The target is a DUF6636 domain-containing protein from Bradyrhizobium: MIGAAQAQDRPIGFLTPSKNIACQFFTDNGQGVLRCDILNMDARPRRPADCELDWGHAFEMSAKGAAGRICAGDTVMDPSLPVLAYGEVWQRGGFTCRSEQTGLTCFNAMQRGFFAGAGEAGGVLRS

The starting design is a 64-residue minibinder: DPRREERFRRLVRDFRRLYRLREQGLTARQRRALRRLRGRFRQYERAFPDSFDVAEIRRFLDLA

Structure prediction before any mutation:
Amino acid sequence: MIGAAQAQDRPIGFLTPSKNIACQFFTDNGQGVLRCDILNMDARPRRPADCELDWGHAFEMSAKGAAGRICAGDTVMDPSLPVLAYGEVWQRGGFTCRSEQTGLTCFNAMQRGFFAGAGEAGGVLRS
Amino acid sequence: DPRREERFRRLVRDFRRLYRLREQGLTARQRRALRRLRGRFRQYERAFPDSFDVAEIRRFLDLA
């Protein structure tokens, strides 16, 4: 049960089956956030001039906003997270993710989201 | 735990980098990064409450 105060101390999330992508759900100041990291990518985009940390591996989506890469030097990779098998759907806090061999697709309740795979990553709109 | 210590070192390094930039005005991306980092400190403190680093974490969280 999430509602209990004790349950709020641990991250909630999953790994893709290859363990190349990890996602965790956070509540930050009462707002749900989904953070996903890609461990290995074929190519990384150029770092923005105003990012002093790492760039390329980390995506974030708020409950209502657009998804995108973020400037972050940490990781949410955690080997203890349960695996989301190919074809399965994970839902938490208004976020929905589906795991496929080609990559991971996640959306918020406003139908904004992203796709992440080893060869590419970027924002998507659900049609 | 060497993994925990590495996590803490990365958090402190990143916080110091962003905090220094506050004097010249942060961009929106930099402000979001700093906000995320404060959240990660809070999660670290809750996950490892008996860490010797707790007082240092509190100092970083109190810096505005």

The site is strongly acidic. The target's strands supply Phe26, Asp28, Arg35 and Glu60, while its loops supply Gln8 to Pro11, Asp50 to Trp55, and Ile70 to Pro79. The binder initially meets it mainly through helix 2, with help from helix 1 and the loop between them. All structures and binding outcomes described here come from computational prediction, not measurement. Each candidate carries mutations in the template, meaning the best binder so far, and is compared with it.

The first candidate is R29Q+Q43E, in helix 2. Arg29 forms a salt bridge with target Asp50 and lies against Pro48 and Cys71, while Gln43 rests on target Phe26. In terms of predicted binding, this is a step backward. Gln29 hydrogen-bonds to target Asp50 but loses Pro48, and Glu43 stays on Phe26. Both mutations make the binder more negative, which probably suits this acidic surface poorly.

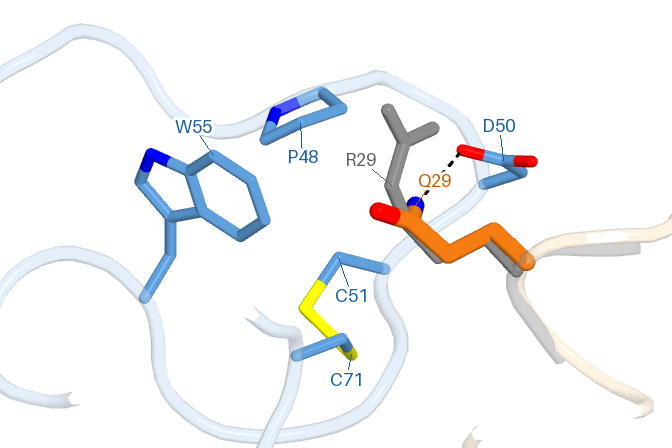
R29Q near target Pro48, Asp50 and Cys71, with the old side chain gray, the new one orange and target residues blue. Only one of the repeated predictions is pictured each time, with dashes for its possible hydrogen bonds; the description keeps to bonds found in a majority of the models.

In Q30R+R36H, also in helix 2, Gln30 starts with a hydrogen bond to the backbone of target Asp50, and Arg36 with a salt bridge to target Glu60. The pair is predicted to destabilize the complex severely. No reliable binding arrangement emerges. Histidine is shorter than arginine and mostly neutral, and Arg30 may be too bulky, but the two effects cannot be separated.

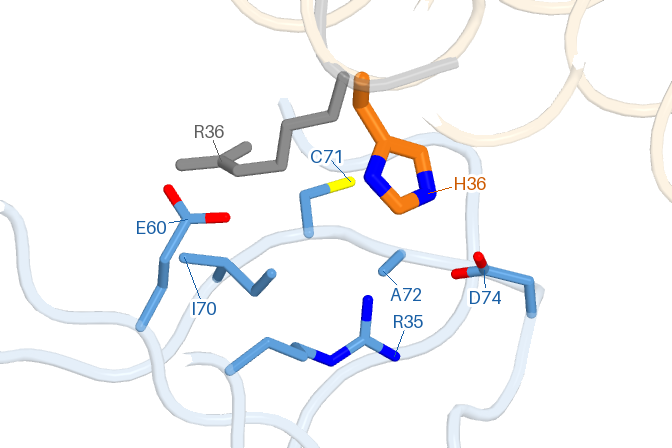
R36H, overlaid on the template's pose, near target Glu60 and Ile70.

R17K+G39I+A47Q alters Arg17 in helix 1, which grazes target Glu52 and Leu53, and two helix 2 residues without lasting contacts. The predicted binding outcome is a gain. Lys17 settles on target Leu53, Ile39 covers Phe26 and Asp28, and Gln47 meets Pro11 and hydrogen-bonds to Asp78. Binder Arg3, Arg7 and Arg10 also engage the target. Larger side chains at 39 and 47 plausibly fill unused space, although no single mutation can be credited. This candidate becomes the template.

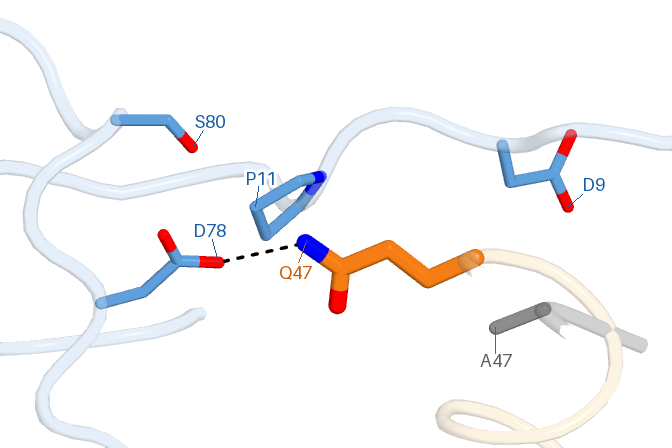
A47Q near target Asp9, Pro11 and Asp78.

R3Y+R9E changes helix 1, where Arg3 touches target Pro79 and Arg9 has no regular partner. Against the target, this variant is predicted to perform on par with the template. Tyr3 spans target Met77 and Pro79, a reasonable setting for an aromatic ring, yet brings no net benefit here. Glu9 stays off the interface.

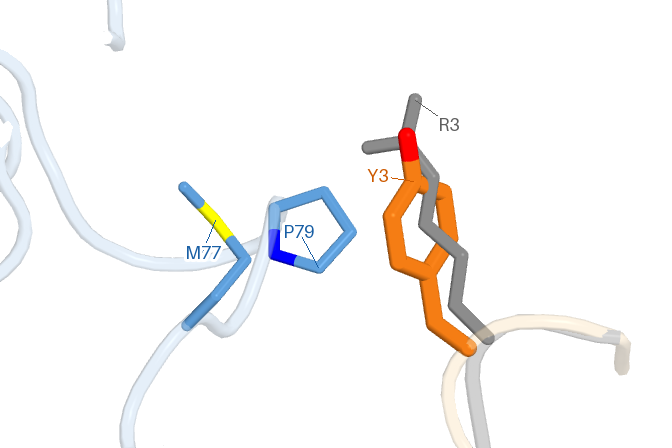
R3Y near target Met77 and Pro79.

R3Y+D62A makes the same substitution beside target Pro79 and removes a noncontacting aspartate from helix 3. For predicted binding, it is neither a gain nor a loss. Tyr3 again covers target Met77 and Pro79, but binder Arg7 loses its salt bridge to target Asp78, perhaps offsetting the added packing.

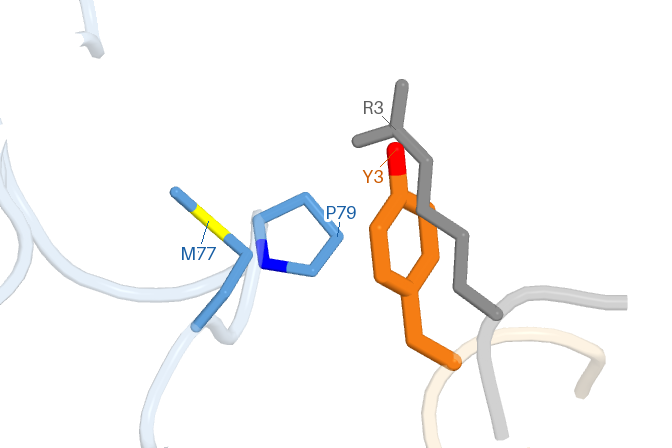
R3Y beside target Met77 and Pro79.

R7Q+I39P+F52P replaces Arg7, paired with target Asp78; Ile39, on target Phe26 and Asp28; and Phe52, a loop residue outside the interface. The modelled stability of the complex is essentially unchanged. Gln7 hydrogen-bonds to the backbone of target Thr75, and Pro39 keeps both of isoleucine's partners despite proline's tendency to disturb helices. The Arg7 salt bridge thus appears dispensable.

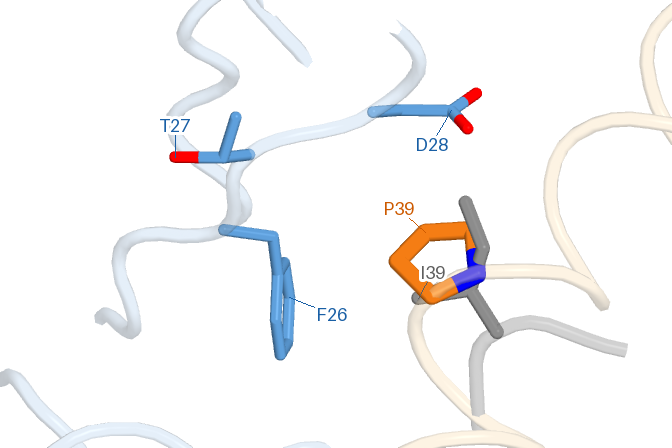
I39P near target Phe26 and Asp28.

In T27I+R29E+R36L, the loop residue Thr27 and Arg29 both initially hold target Asp50, while Arg36 bridges to target Asp28 and Glu60. Relative to the template, the predicted outcome is a heavy loss. The binder adopts another pose, with Ile27 disengaged, Glu29 on target Leu53, and Leu36 on Asp74 and Val76. Stripping these polar anchors, and reversing the charge that faced target Asp50, probably undoes the original arrangement.

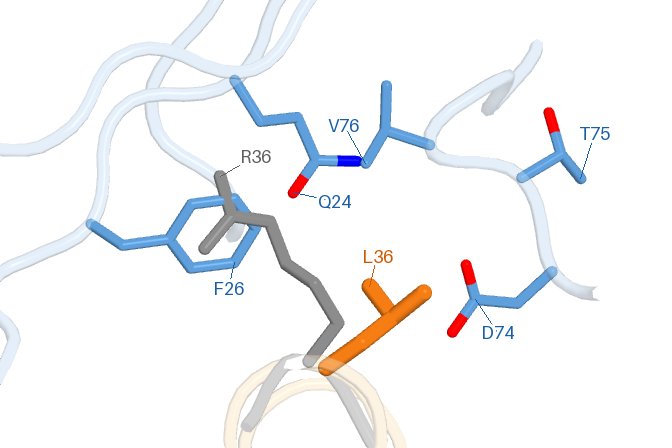
R36L near target Asp74 and Val76, with the template overlaid on the new pose.

R3Y+R38K combines replacement of Arg3, on target Pro79, with a conservative change at a helix 2 position that lacks a partner. The variant is expected to bind about as well as the template. Tyr3 adds hydrogen bonds to the backbone of target Met77 and Asp78, while Lys38 stays free. Binder Arg36 loses its bridge to target Asp28, which may cancel any benefit.

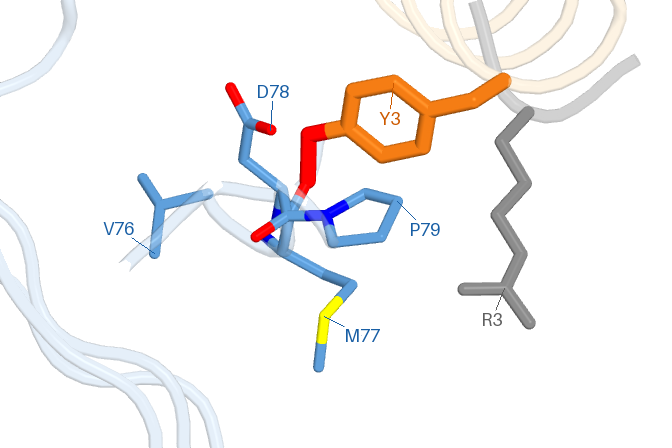
R3Y near target Met77, Asp78 and Pro79.

D14P+A33L concerns Asp14 in helix 1, which touches target Leu53 and hydrogen-bonds to the backbone of Gly73 and Asp74, and Ala33 in helix 2, which skims target Leu53 and Cys71. In terms of computed binding, this is a step backward. Pro14 retains only packing on target Gly73, Leu33 gains nothing, and binder Arg13 loses its polar contacts. Proline cannot reproduce aspartate's hydrogen bonds and may distort the helix.

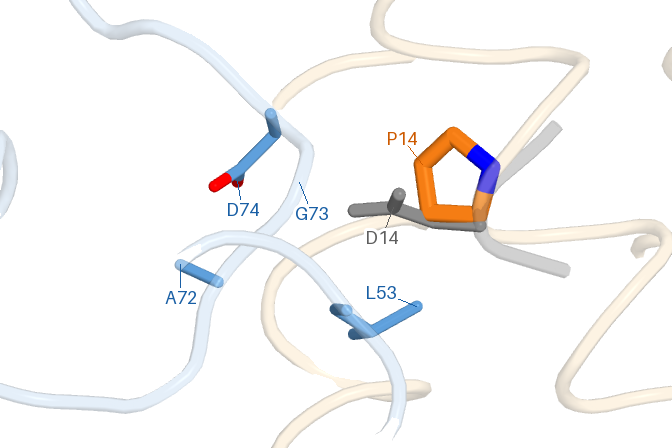
D14P near target Leu53, Gly73 and Asp74.

R10H+R13K+P49L replaces Arg10, which lies on target Gly73 and Asp74; Arg13, which bonds to target Asp54 and the Gly73 backbone; and loop residue Pro49, beside target Gln8. These mutations are predicted to destabilize the complex. None of the new residues keeps a lasting contact, and binder Asp14 loses its backbone bonds. Lysine preserves the charge at 13, so arginine's reach and branched hydrogen-bonding group may be what matters.

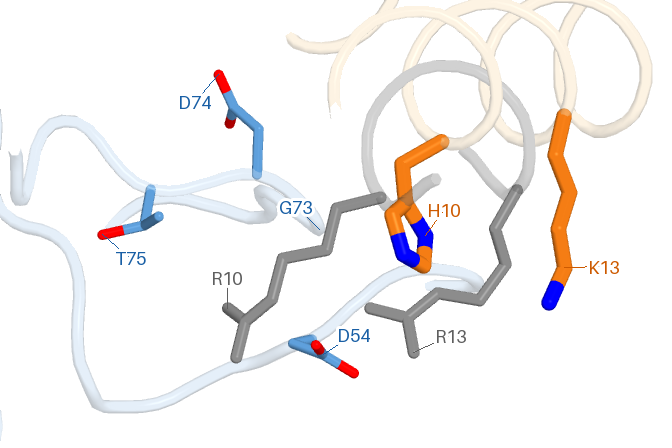
R10H and R13K near target Asp54, Gly73 and Asp74.

R7G+R36E+R40H removes arginines that pair with target Asp78, with Asp28 and Glu60, and with Asp74, respectively. The computed outcome is a large loss against the template. Gly7 makes no contact, and His40 hydrogen-bonds to target Asp74. Glu36 finds a salt bridge with target Arg35 but sits close to Glu60. That repulsion, together with the loss of positive charge, likely outweighs the new pairing.

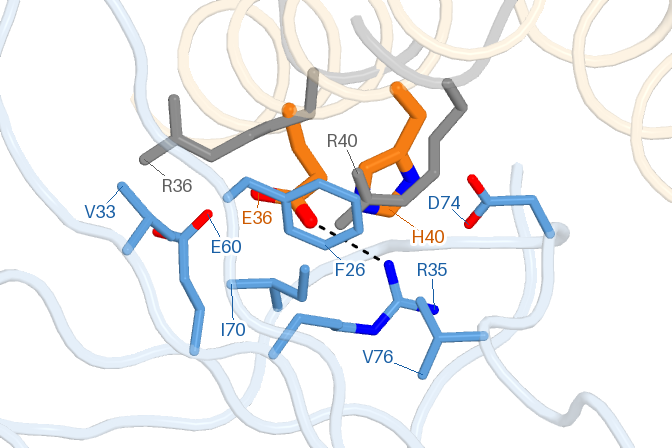
R36E and R40H near target Arg35, Glu60 and Asp74.

R7Q+Q47M+F52P revisits Arg7, the partner of target Asp78, and the noncontacting Phe52, and also replaces Gln47, which engages target Pro11 and Asp78. This variant is predicted to perform worse than the template. Met47 leaves the interface, and Gln7 only brushes target Asp74 and Thr75. Since R7Q and F52P were tolerated alongside I39P, suspicion falls on methionine, which cannot supply glutamine's hydrogen bond.

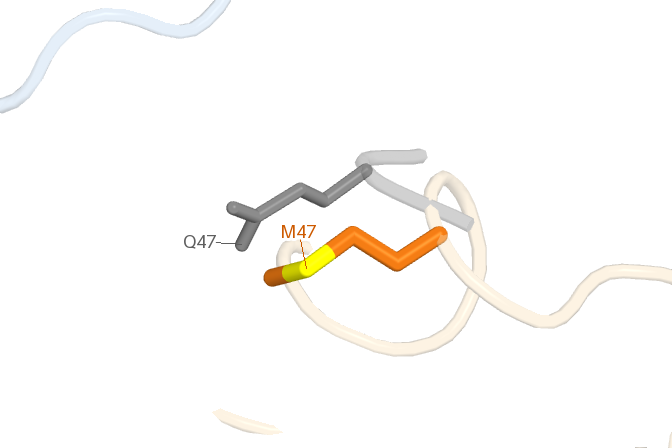
Q47M, with the template overlaid on the new pose and no target residue close enough to draw.

R3D+I39G+Q47A shortens the side chains that touch target Pro79, Phe26 and Asp28, and Pro11 and Asp78, respectively. For predicted binding, it is a step down from the template. All three positions keep only glancing contact. The result fits a need for some bulk at 39 and 47, although Asp3 also brings negative charge toward an acidic loop.

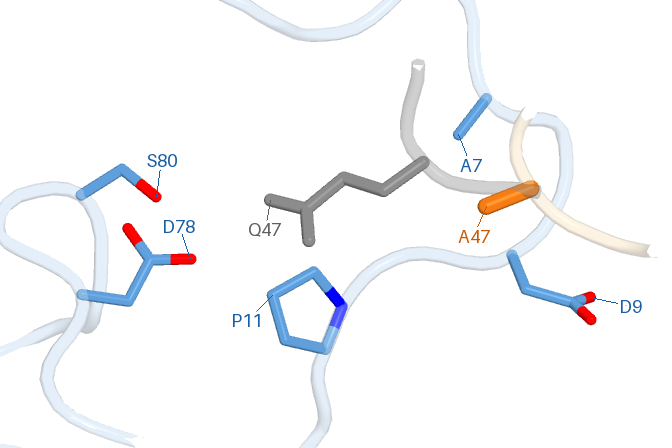
Q47A near target Asp9, Pro11 and Asp78.

R7I+Q30R+P49H alters the residues contacting target Asp78, the Asp50 backbone and Gln8, in that order. The combination is predicted to destabilize the complex greatly. The binder has no dependable pose. Q30R is common to both candidates that behave this way, suggesting that arginine fits badly beside target Asp50 despite its complementary charge, though it is not tested alone.

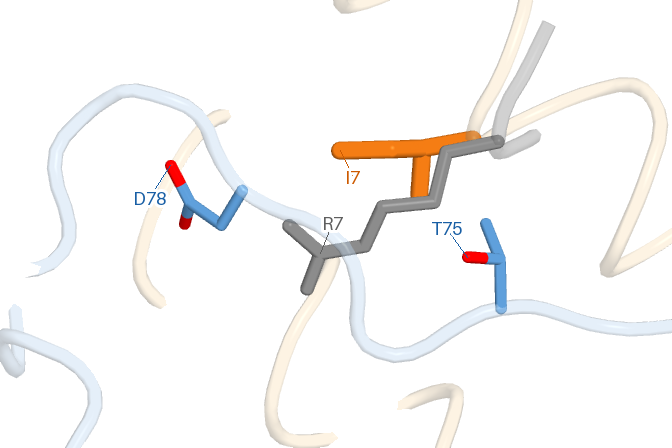
R7I, overlaid on the template's pose, near target Thr75 and Asp78.

R3Y+F41M changes Arg3, on target Pro79, and Phe41, a helix 2 residue with no regular target contact. With the template as the point of comparison, the predicted outcome is a gain. Tyr3 covers target Met77 and Pro79, Lys17 hydrogen-bonds to the backbone of target Glu52, and Gln47 now rests on target Asp9. Met41 stays off the interface. Because R3Y was neutral in other pairings, Met41 may help by adjusting the binder's internal packing, which target contacts cannot confirm. Both mutations enter the template.

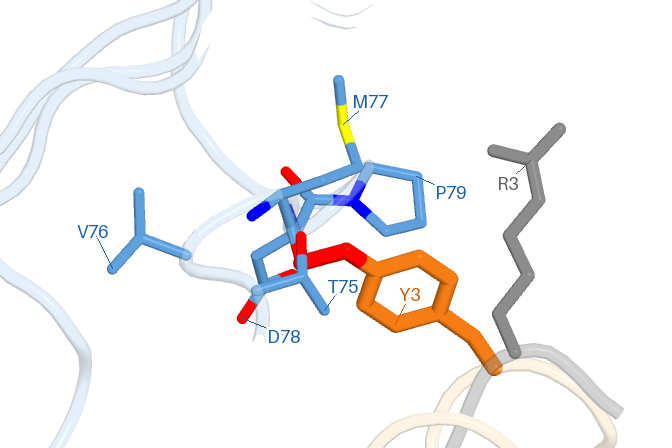
R3Y near target Met77, Asp78 and Pro79.

R13K+K17Y+R36E replaces Arg13, bonded to target Asp54 and Gly73; Lys17, at target Glu52 and Leu53; and Arg36, paired with target Glu60. The variant is expected to bind far worse than the template. Tyr17 preserves lysine's contacts, but Lys13 again disengages and Glu36 again faces the like charge of target Glu60. Binder Arg32 takes over that salt bridge, apparently without compensating.

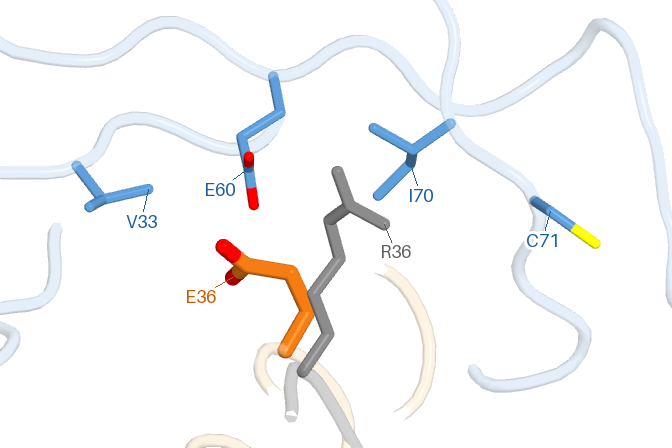
R36E near target Glu60 and Ile70.

In E6Q+R10F, both in helix 1, Glu6 begins without a partner, while Arg10 lies along target Gly73, Asp74 and Thr75. In terms of modelled binding, this is a step backward. Gln6 grazes target Thr75, and Phe10 keeps Asp74 and Thr75 but loses Gly73. Like histidine earlier, phenylalanine lacks arginine's steady positive charge, a probable disadvantage beside an aspartate.

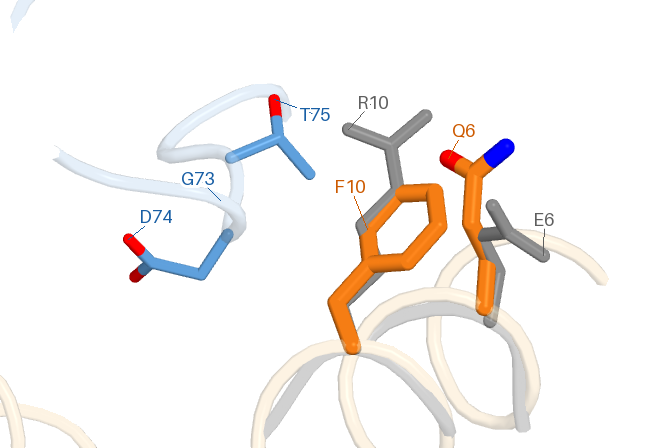
R10F and E6Q near target Gly73, Asp74 and Thr75.

V12A+R31A trims a residue in each of helices 1 and 2, neither in regular contact with the target. It is predicted to leave the complex about as stable as before. Both alanines remain outside the interface, suggesting that an arginine far from any partner contributes little.

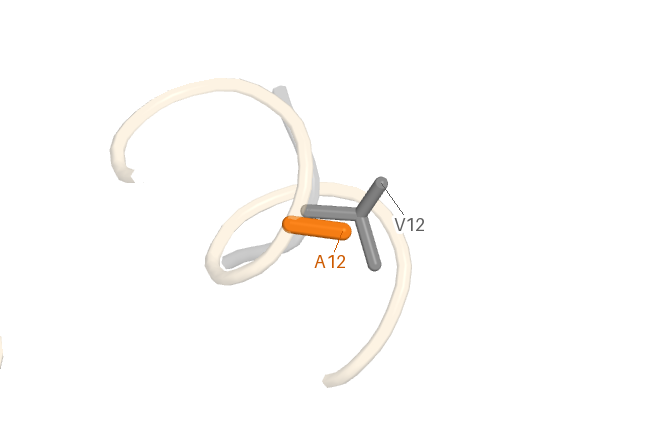
V12A, with no target residue close enough to draw.

Y3R+A33S+D50T replaces Tyr3, on target Met77 and Pro79; Ala33, which skims target Leu53 and Cys71; and the binder's own Asp50, a noncontacting loop residue. The predicted outcome is a loss. Ser33 gains a hydrogen bond to the backbone of target Cys71, and Thr50 stays free, but Arg3 disengages and binder Arg10 and Arg13 lose contacts. Tyrosine may therefore help seat helix 1 in this template, although the other mutations could share responsibility.

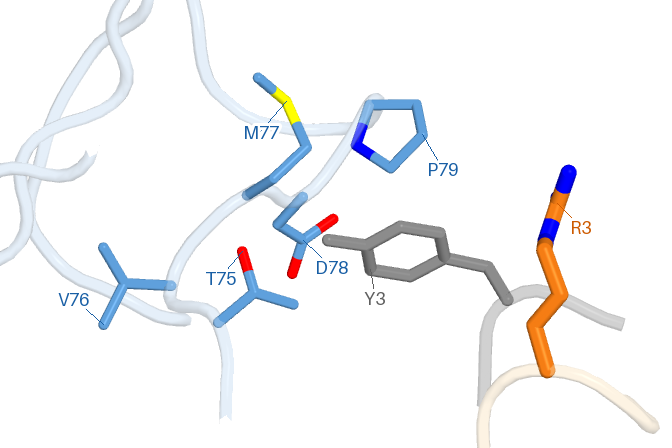
Y3R near target Met77 and Pro79.

The best design, predicted with a confident interface and far better binding than the start, carries R3Y+R17K+G39I+F41M+A47Q: DPYREERFRRLVRDFRKLYRLREQGLTARQRRALRRLRIRMRQYERQFPDSFDVAEIRRFLDLA

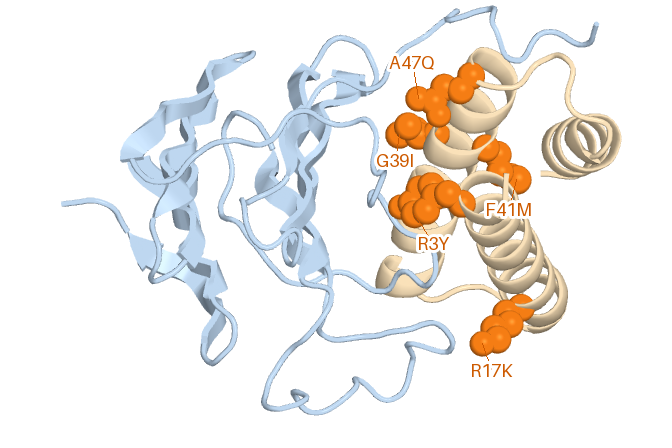
The final complex, with the target pale blue, the binder pale orange and side chains that differ from the start as orange spheres.

Taken together, the predictions favor a binder that places arginines directly against this target's carboxylates: Arg36 at Glu60, Arg29 at Asp50, Arg13 at Asp54, and Arg10 and Arg40 at Asp74. Short polar side chains complement them, with Thr27 and Gln30 at target Asp50, and Asp14 bonding to the backbone of target Gly73 and Asp74. Around these, the favored design has Lys17 on target Leu53, a nonpolar side chain at 39 over target Asp28, glutamine at 47 near target Asp9, and Tyr3 on target Met77 and Pro79, accompanied by Met41 off the interface.

The predictions disfavor replacing Arg36, especially with an acid, as well as arginine at 30, lysine at 13, aromatic rings at 10 and proline at 14. Binder positions 9, 12, 31, 38 and 62 appear tolerant. Since every candidate combines mutations, these preferences are inferences, best supported where the same position recurs with the same result.